The target is a TMhelix containing protein from Cyanophyceae, a name that suggests a membrane-spanning helix; the sequence shown may be only one domain of it.

Target: MKNVKLPPVFQQVFFTVVCFTLLSGGTSLWLASQNKLSPEQTRIFETCNTTWNMGIGAIFGLLGSKATDLFESTEDDED

The site lies mostly on the target's helices. Much of it is greasy: Phe10, Phe14, Phe15, Val18, Leu22, Leu29, Trp52, Ile56, Ile59, Phe60 and Leu63. Gly25 and Gly26 interrupt that surface, and a more polar stretch runs from Ser33 to Lys36. The binder is an 89-residue minibinder that meets this site with two helices, called helix 1 and helix 2 below.

Starting design: DNEDEKEELIKRYEKAQQQLEQSQKMFPIFIKQYQKLKEKIKDDDDDDDDDDEEEEILEMLFIAAQLFKELIKFTEEVLKDMLDKIKKD

The two are predicted to dock like this:
Amino acid sequence: MKNVKLPPVFQQVFFTVVCFTLLSGGTSLWLASQNKLSPEQTRIFETCNTTWNMGIGAIFGLLGSKATDLFESTEDDED
Amino acid sequence: DNEDEKEELIKRYEKAQQQLEQSQKMFPIFIKQYQKLKEKIKDDDDDDDDDDEEEEILEMLFIAAQLFKELIKFTEEVLKDMLDKIKKD
Repeated sequence: MKNVKLPPVFQQVFFTVVCFTLLSGGTSLWLASQNKLSPEQTRIFETCNTTWNMGIGAIFGLLGSKATDLFESTEDDED
Repeated sequence: DNEDEKEELIKRYEKAQQQLEQSQKMFPIFIKQYQKLKEKIKDDDDDDDDDDEEEEILEMLFIAAQLFKELIKFTEEVLKDMLDKIKKD
């Protein structure tokens, strides 16, 4: 049996955020293309647009955390 | 009326265009992170128990990049359709 590390948690969180972001963005786009939105559709559009913006920020934050780990080696040292 | 509908469509077009720009920024970030990790693994040939994790991260980055590429294509189609509706009126 393999020893299970916590990397699956990061990957699960990352994919969950990516999926929610894409779903929100896709729903926002579909609603955006309609000629007229009902009040409920307008509320959903605004929520999805907000969720998209938050999701983009969250993805960037997750990549920044992992990118720091991946790029943790000393950058070019200048004397 | 038509002008109110057109005004709302233009506002939504602008938001969709912002979404496209954000997607276009995210795609190369995923590709860059993928390439950097792949180069690091190549230099460090197979001495770590962490190999499975790094391969999973590579797959994760590649899948995310592909998903955003598909969203960019969809967004471009949506923007084209919206622009046609704006011009039609």

Structures and effects alike are computed: a prediction model judges each interface, and no experiment has confirmed any of it. Every mutant is built on the best design so far and compared with it. Each heading names the edits, so pause there and guess.

### L71F

L71F may render the binder more potent at binding the target, by a plain predicted margin, and it becomes the best design so far. On helix 2, Leu71 touches the target's Leu22 and Trp52. Phe71 keeps both and adds Gly25 and Leu29. The likely reason is size: a larger, aromatic side chain covers more of this greasy patch. Nearby, the binder's Gln19 trades its hydrogen bond to the backbone of Gly25 for one to Ser28.

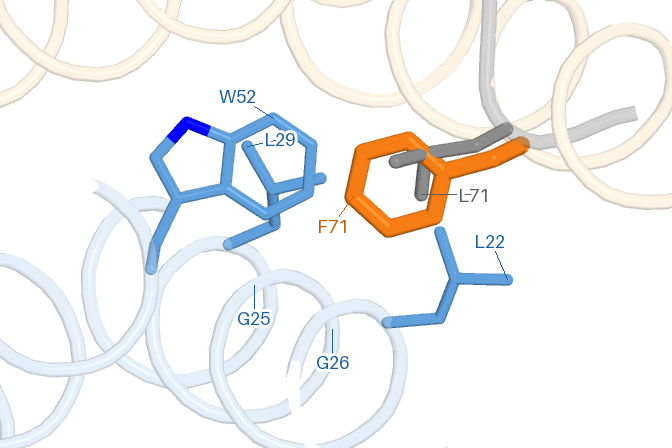
L71F, with the old side chain in gray, the new one in orange and the target's Leu22, Gly25, Gly26, Leu29 and Trp52 in blue. Dashes in these pictures mark polar contacts in a single prediction; the discussion ignores those that don't recur across predictions.

### L61A/I63F/F71A/M82F

If I had to sum up L61A/I63F/F71A/M82F in a word, it'd be worse, and the predicted loss is large; the mutant is dropped. All four positions are on helix 2. Beforehand, Phe71 covers the target's Leu22, Gly25, Leu29 and Trp52, Ile63 meets Phe15, Met82 meets Ala32 and Ser33, and Leu61 just grazes Leu63. The model finds no reliable pose for the mutant, so its new contacts can't be read. Ala71 is probably too small to replace Phe71, but the four effects can't be separated.

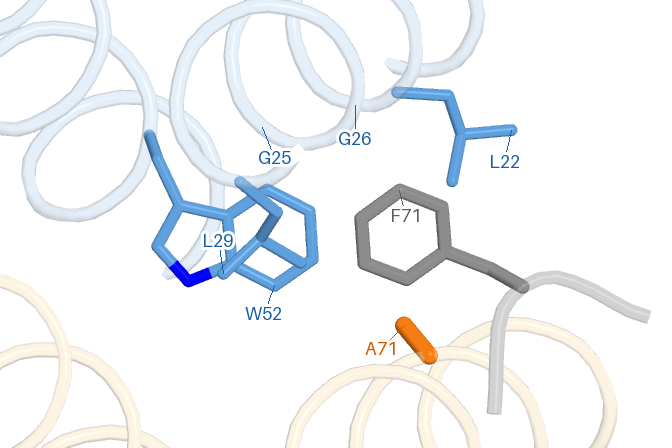
F71A beside the target's Leu22, Gly25, Gly26, Leu29 and Trp52.

### E56T/I57F/F71H/T75W

Binding to the target, given E56T/I57F/F71H/T75W, is predicted to drop plainly, so the best design so far stands. On helix 2, His71 keeps the target's Leu22 and Trp52 but loses Gly25 and Leu29. Trp75 holds Leu29 and adds Gly25. Phe57 swaps Lys66 for Leu6, Phe10 and Phe14, while Thr56 moves from Pro8 to Gln11. The salt bridge from the binder's Glu53 to Lys66 also goes. Polar His71 may suit the greasy patch less well than Phe71, though its share of the loss is unknown.

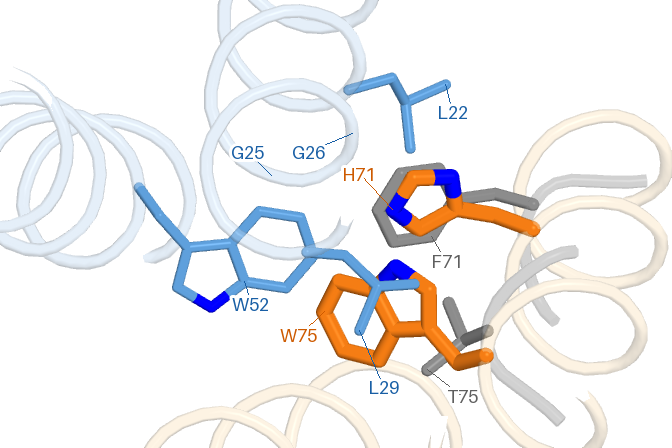
F71H and T75W beside the target's Leu22, Gly25, Gly26, Leu29 and Trp52.

### F71Y

The F71Y form of the binder is predicted to grip the target about as tightly, and it isn't carried forward. Tyr71 keeps all four of Phe71's target contacts, Leu22, Gly25, Leu29 and Trp52, and adds hydrogen bonds to the backbone of Gly25 and Gly26. The similar aromatic ring probably explains why nothing is lost. The contacts don't show why the extra bonds bring no gain.

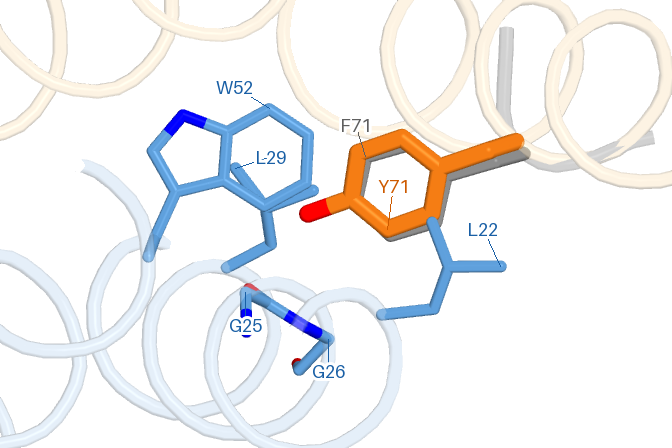
F71Y beside the target's Leu22, Gly25, Gly26, Leu29 and Trp52.

### Q22S

Q22S may render the binder about equally potent at binding the target, and the best design so far is unchanged. On helix 1, Gln22 hydrogen-bonds to the target's Trp52 and Asn53 and packs against Trp52. Ser22 loses both bonds, yet still packs against Trp52 and reaches Ile56. That remaining packing may offset the lost polar contacts.

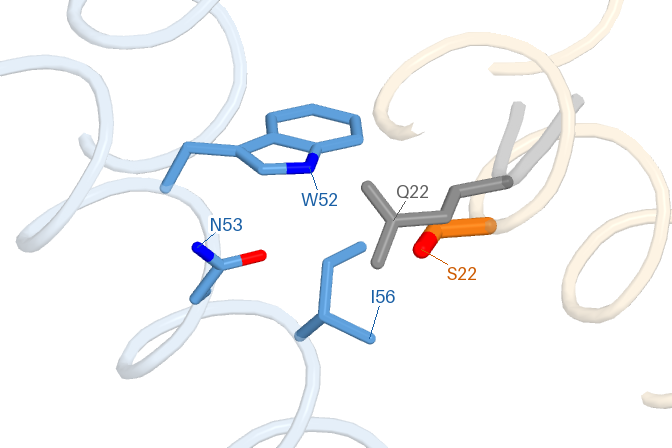
Q22S beside the target's Trp52, Asn53 and Ile56.

### K15I/E56F/F71T/K85S

In a word, K15I/E56F/F71T/K85S would be worse, a plain predicted loss, and it is set aside. On helix 1, Ile15 keeps Lys15's contacts with the target's Phe45 and Asn49. On helix 2, Phe56 shifts from Pro8 to Gln11, and Thr71 keeps Leu22 and Trp52 but not Gly25 or Leu29. Ser85 loses Lys85's hydrogen bonds to Asn35 and to the backbone of Ser33. Thr71 and Ser85 are smaller than the residues they replace, which may leave gaps, but the blame can't be divided.

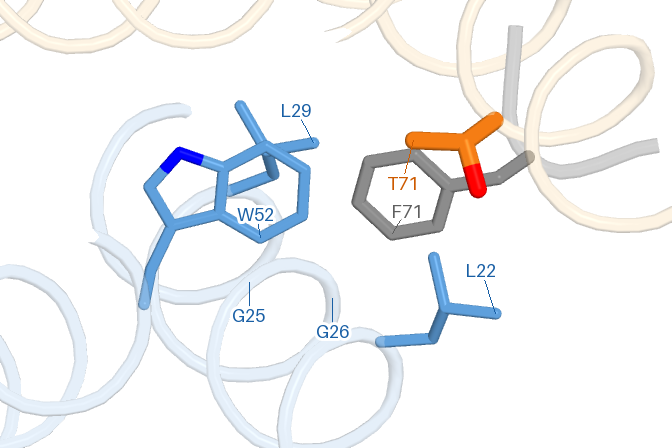
F71T beside the target's Leu22, Gly25, Gly26, Leu29 and Trp52.

### E5K/Q19I/L37V/I57F

With E5K/Q19I/L37V/I57F, binding to the target is predicted to stay about level, and the mutant isn't carried forward. On helix 1, Lys5 loses Glu5's contact with the target's Asn35. Ile19 gives up the hydrogen bond to Ser28, keeps Trp52 and adds Leu29. Val37 loses the target's Phe71 and only skims Leu70. On helix 2, Phe57 keeps Lys66 and adds Phe10 and Leu70. Greasy contacts gained at 19 and 57 may balance what is lost at 5 and 37.

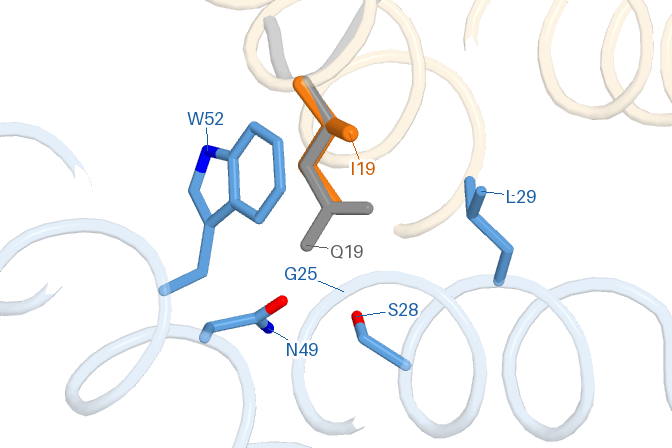
Q19I beside the target's Gly25, Ser28, Leu29, Asn49 and Trp52.

### Q19I/Q33L/L67M/F74Y

The Q19I/Q33L/L67M/F74Y form is predicted to grip the target more tightly, by a plain margin, and it becomes the best design so far. On helix 1, Ile19 again trades Ser28 for Leu29 while keeping Trp52, and Leu33 packs on the target's Leu63, where Gln33 had only skimmed Ala67 and Phe71. On helix 2, Met67 keeps Leu22 and adds Val18, and Tyr74 holds Leu29 as Phe74 did. Nonpolar side chains at 19 and 33 probably suit their greasy neighbors, but no single replacement can claim the gain.

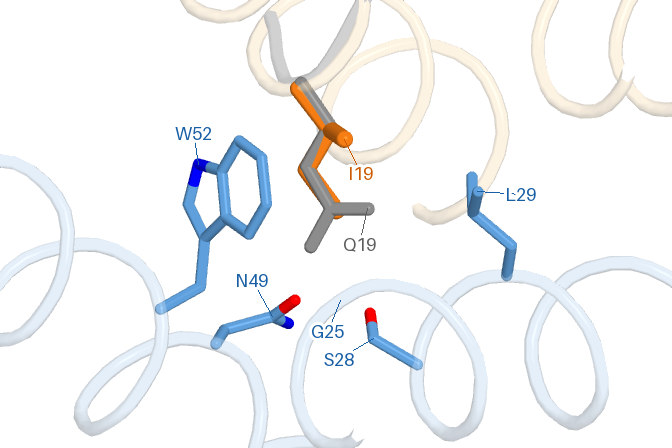
Q19I beside the target's Gly25, Ser28, Leu29, Asn49 and Trp52.

### R12Y/Q22R/F30S/K85Q

R12Y/Q22R/F30S/K85Q may render the binder far less potent at binding the target, so it is dropped. On helix 1, Tyr12 still packs on the target's Ala32, Leu37 and Phe45 but loses Arg12's hydrogen bonds to the backbone of Ala32 and Gln34. Arg22 keeps Asn53 but leaves Trp52. Ser30 loses Phe14 and Ile59, and on helix 2 Gln85 loses Lys85's hydrogen bonds. Small, polar Ser30 is a likely poor substitute for Phe30 here, though only one suspect among four.

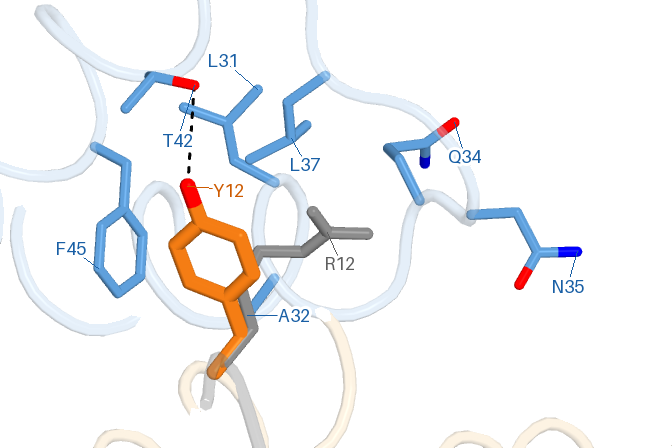
R12Y beside the target's Leu31, Ala32, Gln34, Asn35, Leu37, Thr42 and Phe45.

### I19V/S23M/M26L/A64L

My one-word summary of I19V/S23M/M26L/A64L would be worse, a plain predicted loss, and the best design so far remains. On helix 1, Val19 keeps the target's Trp52 but loses Leu29, Met23 gains firm contact with Trp52, and Leu26 swaps Ile56 for Leu63. On helix 2, Leu64 keeps Phe14 and adds Phe15 and Val18. Meanwhile the binder's Gln22 loses its packing on Trp52 and its bond to Asn53. With contacts both gained and lost, the cause stays unclear.

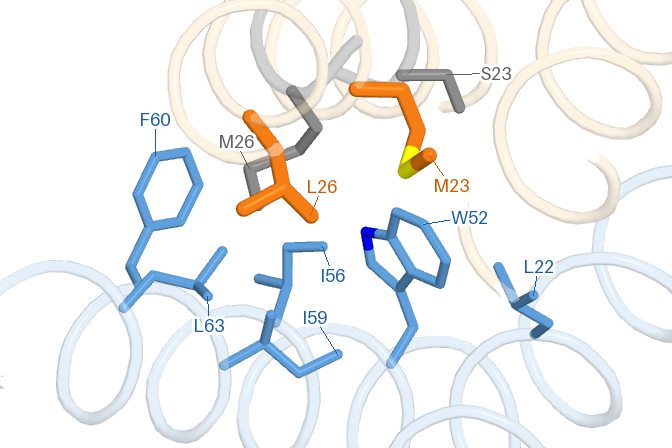
M26L and S23M beside the target's Leu22, Trp52, Ile56, Ile59, Phe60 and Leu63.

### I29V/F68L/F71M/K85H

Given I29V/F68L/F71M/K85H, binding to the target is predicted to drop plainly, and the mutant is discarded. On helix 1, Val29 still meets the target's Phe60. On helix 2, Leu68 loses its packing on Leu22, Ile56 and Ile59, Met71 loses Gly26 and Leu29, and His85 loses the hydrogen bonds to Asn35 and the backbone of Ser33. Replacing two aromatic rings with nonaromatic side chains may leave the greasy surface less covered, although the edits weren't tested apart.

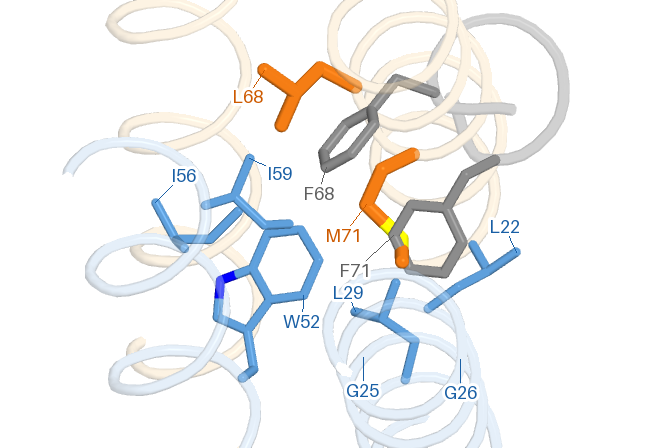
F71M and F68L beside the target's Leu22, Gly25, Gly26, Leu29, Trp52, Ile56 and Ile59.

### R12Y/K15R/F71I/V78A

The R12Y/K15R/F71I/V78A form is predicted to grip the target far less tightly, and it goes no further. On helix 1, Tyr12 again keeps its packing but loses the hydrogen bonds to the backbone of the target's Ala32 and Gln34, while Arg15 keeps Phe45 and adds Asn49. On helix 2, Ile71 loses Gly25, Gly26 and Leu29, and Ala78 loses Leu29. The smaller side chains at 71 and 78 may expose Leu29, but R12Y could matter as much.

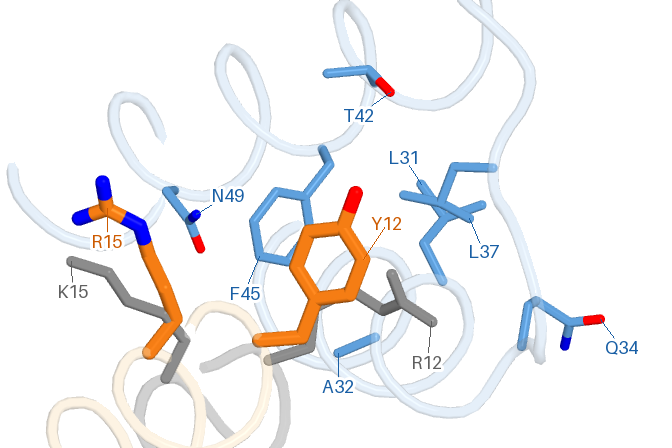
R12Y and K15R beside the target's Leu31, Ala32, Gln34, Leu37, Thr42, Phe45 and Asn49.

### L9V/A64I/Y74V/K85R

L9V/A64I/Y74V/K85R may render the binder plainly less potent at binding the target, so the best design so far holds. On helix 1, position 9 only skims the target before and after. On helix 2, Ile64 keeps Phe14 and adds Phe15 and Val18, Val74 loses Leu29, and Arg85 keeps both of Lys85's hydrogen bonds. The salt bridge from the binder's Glu53 to Lys66 disappears. Val74 is probably too small to replace Tyr74, but that remains one possibility among several.

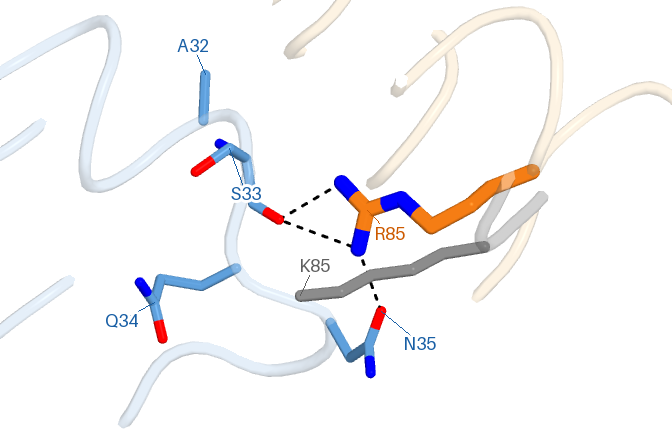
K85R beside the target's Ala32, Ser33, Gln34 and Asn35.

### Q22F/I57V/M67R/V78A

Summed up in a word, Q22F/I57V/M67R/V78A would be worse, with a large predicted loss, and it is rejected. On helix 1, Phe22 still packs on the target's Trp52 but loses the hydrogen bonds to Trp52 and Asn53. On helix 2, Val57 loses Phe10, Gln11 and Lys66, Arg67 loses Val18 and only skims Leu22, and Ala78 barely reaches Leu29. A charged Arg67 probably sits poorly beside greasy Val18 and Leu22, though the loss is shared among four edits.

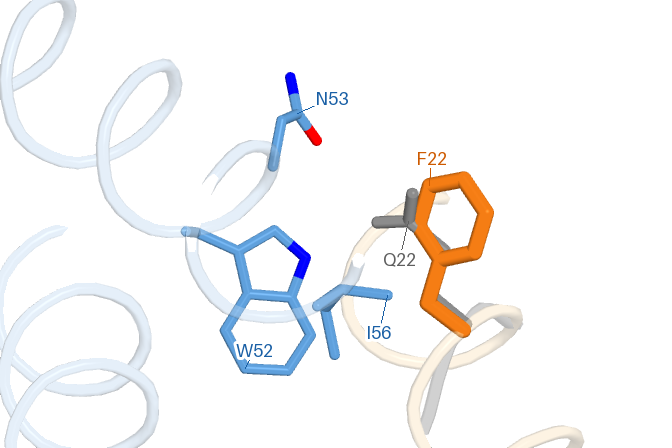
Q22F beside the target's Trp52, Asn53 and Ile56.

### D50L

Binding to the target, given D50L, is predicted to stay about level, and the replacement isn't carried forward. Position 50, on helix 2, has no steady target contact as Asp or as Leu. That distance probably explains the small effect. Elsewhere, the binder's Leu37 gains the target's Phe71 while Met26 loses Phe60.

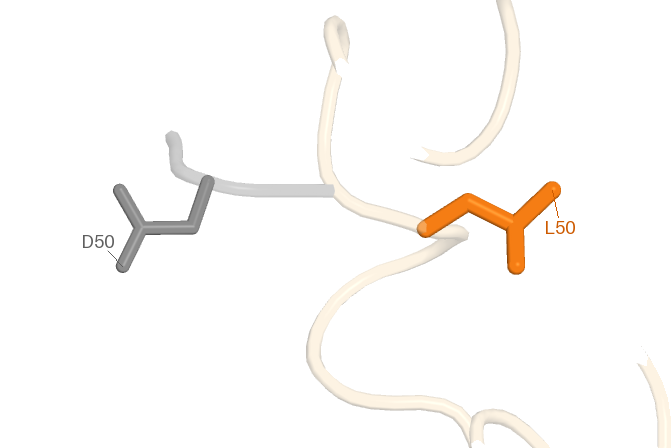
D50L, with the old binder laid onto the new pose and no target residue close enough to be drawn.

### M82I

The M82I form is predicted to grip the target about as tightly, and the best design so far stays in place. On helix 2, Met82 packs on the target's Ala32 and Ser33; Ile82 keeps Ala32 but loses Ser33. Both side chains are nonpolar, which may be enough at this position.

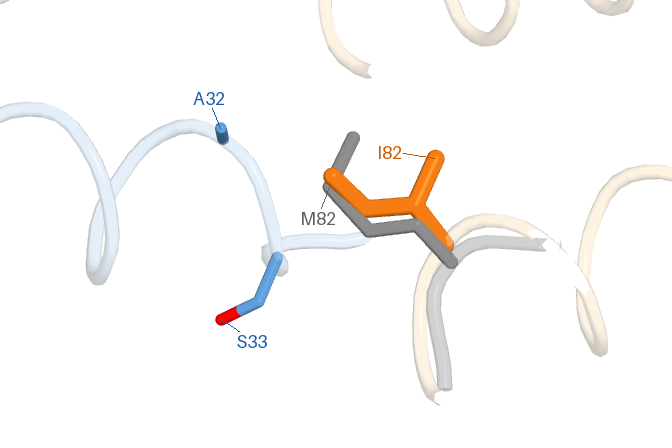
M82I beside the target's Ala32 and Ser33.

### E5Q/L9S/A64G/F68Y

E5Q/L9S/A64G/F68Y may render the binder plainly less potent at binding the target, and it isn't kept. On helix 1, Gln5 loses Glu5's salt bridge with the target's Lys36, and Ser9 loses a glancing contact. On helix 2, Gly64 loses Phe14, while Tyr68 keeps Leu22 and Ile59 but loses Ile56. Uncharged Gln5 can't form a salt bridge, a plausible part of the loss, but the edits can't be told apart.

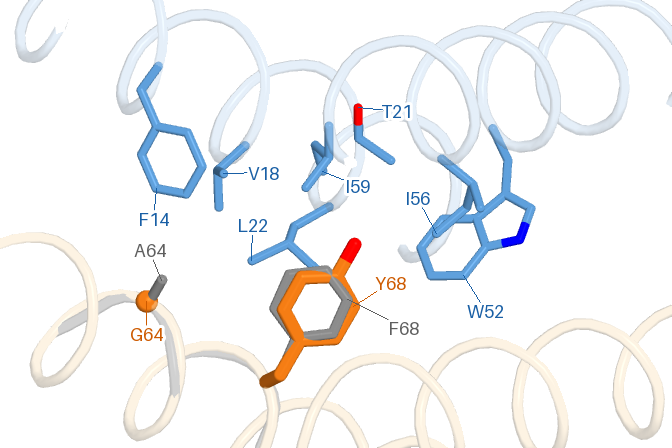
F68Y and A64G beside the target's Phe14, Val18, Thr21, Leu22, Trp52, Ile56 and Ile59.

### The best design overall

The overall best is the starting design plus L71F and Q19I/Q33L/L67M/F74Y, and it is predicted to bind plainly better than the start.

Final design: DNEDEKEELIKRYEKAQQILEQSQKMFPIFIKLYQKLKEKIKDDDDDDDDDDEEEEILEMLFIAAQMFKEFIKYTEEVLKDMLDKIKKD

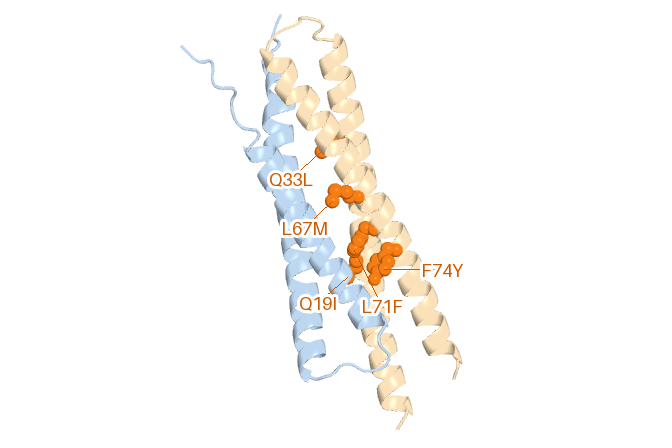
The whole final complex, with the target in pale blue, the binder in pale orange and the side chains that differ from the start as orange spheres.

### What this target wants from a binder

The predictions favor a broad greasy face on both helices. The clearest lesson is position 71: Phe beats Leu when tested alone, and Tyr does about as well as Phe. Ala, His, Thr, Met and Ile appear there only in losing groups, so their individual costs are unknown.

Around it, the predictions favor Ile19, Leu33, Met67 and Tyr74, which arrived together and share the credit. Phe30, Phe68 and Val78 also cover greasy target residues, and the mutants that changed them all lost, though always with other edits. Ala64 is best left alone for now: larger and smaller replacements both appear only in losing groups.

At the polar edge, Arg12 is worth keeping, since both mutants with Tyr12 fared far worse, again in company. Lys85 reaches Asn35 and the backbone of Ser33; Arg85 preserves those bonds, yet its group still lost. Glu5 and Glu53 can pair with Lys36 and Lys66, though a group containing E5K held level.

Some positions look forgiving: Ser22, Leu50 and Ile82 each changed little when tested alone. What the predictions advise against is shrinking the aromatic contacts, placing charge beside Val18 and Leu22, and giving up several contacts at once.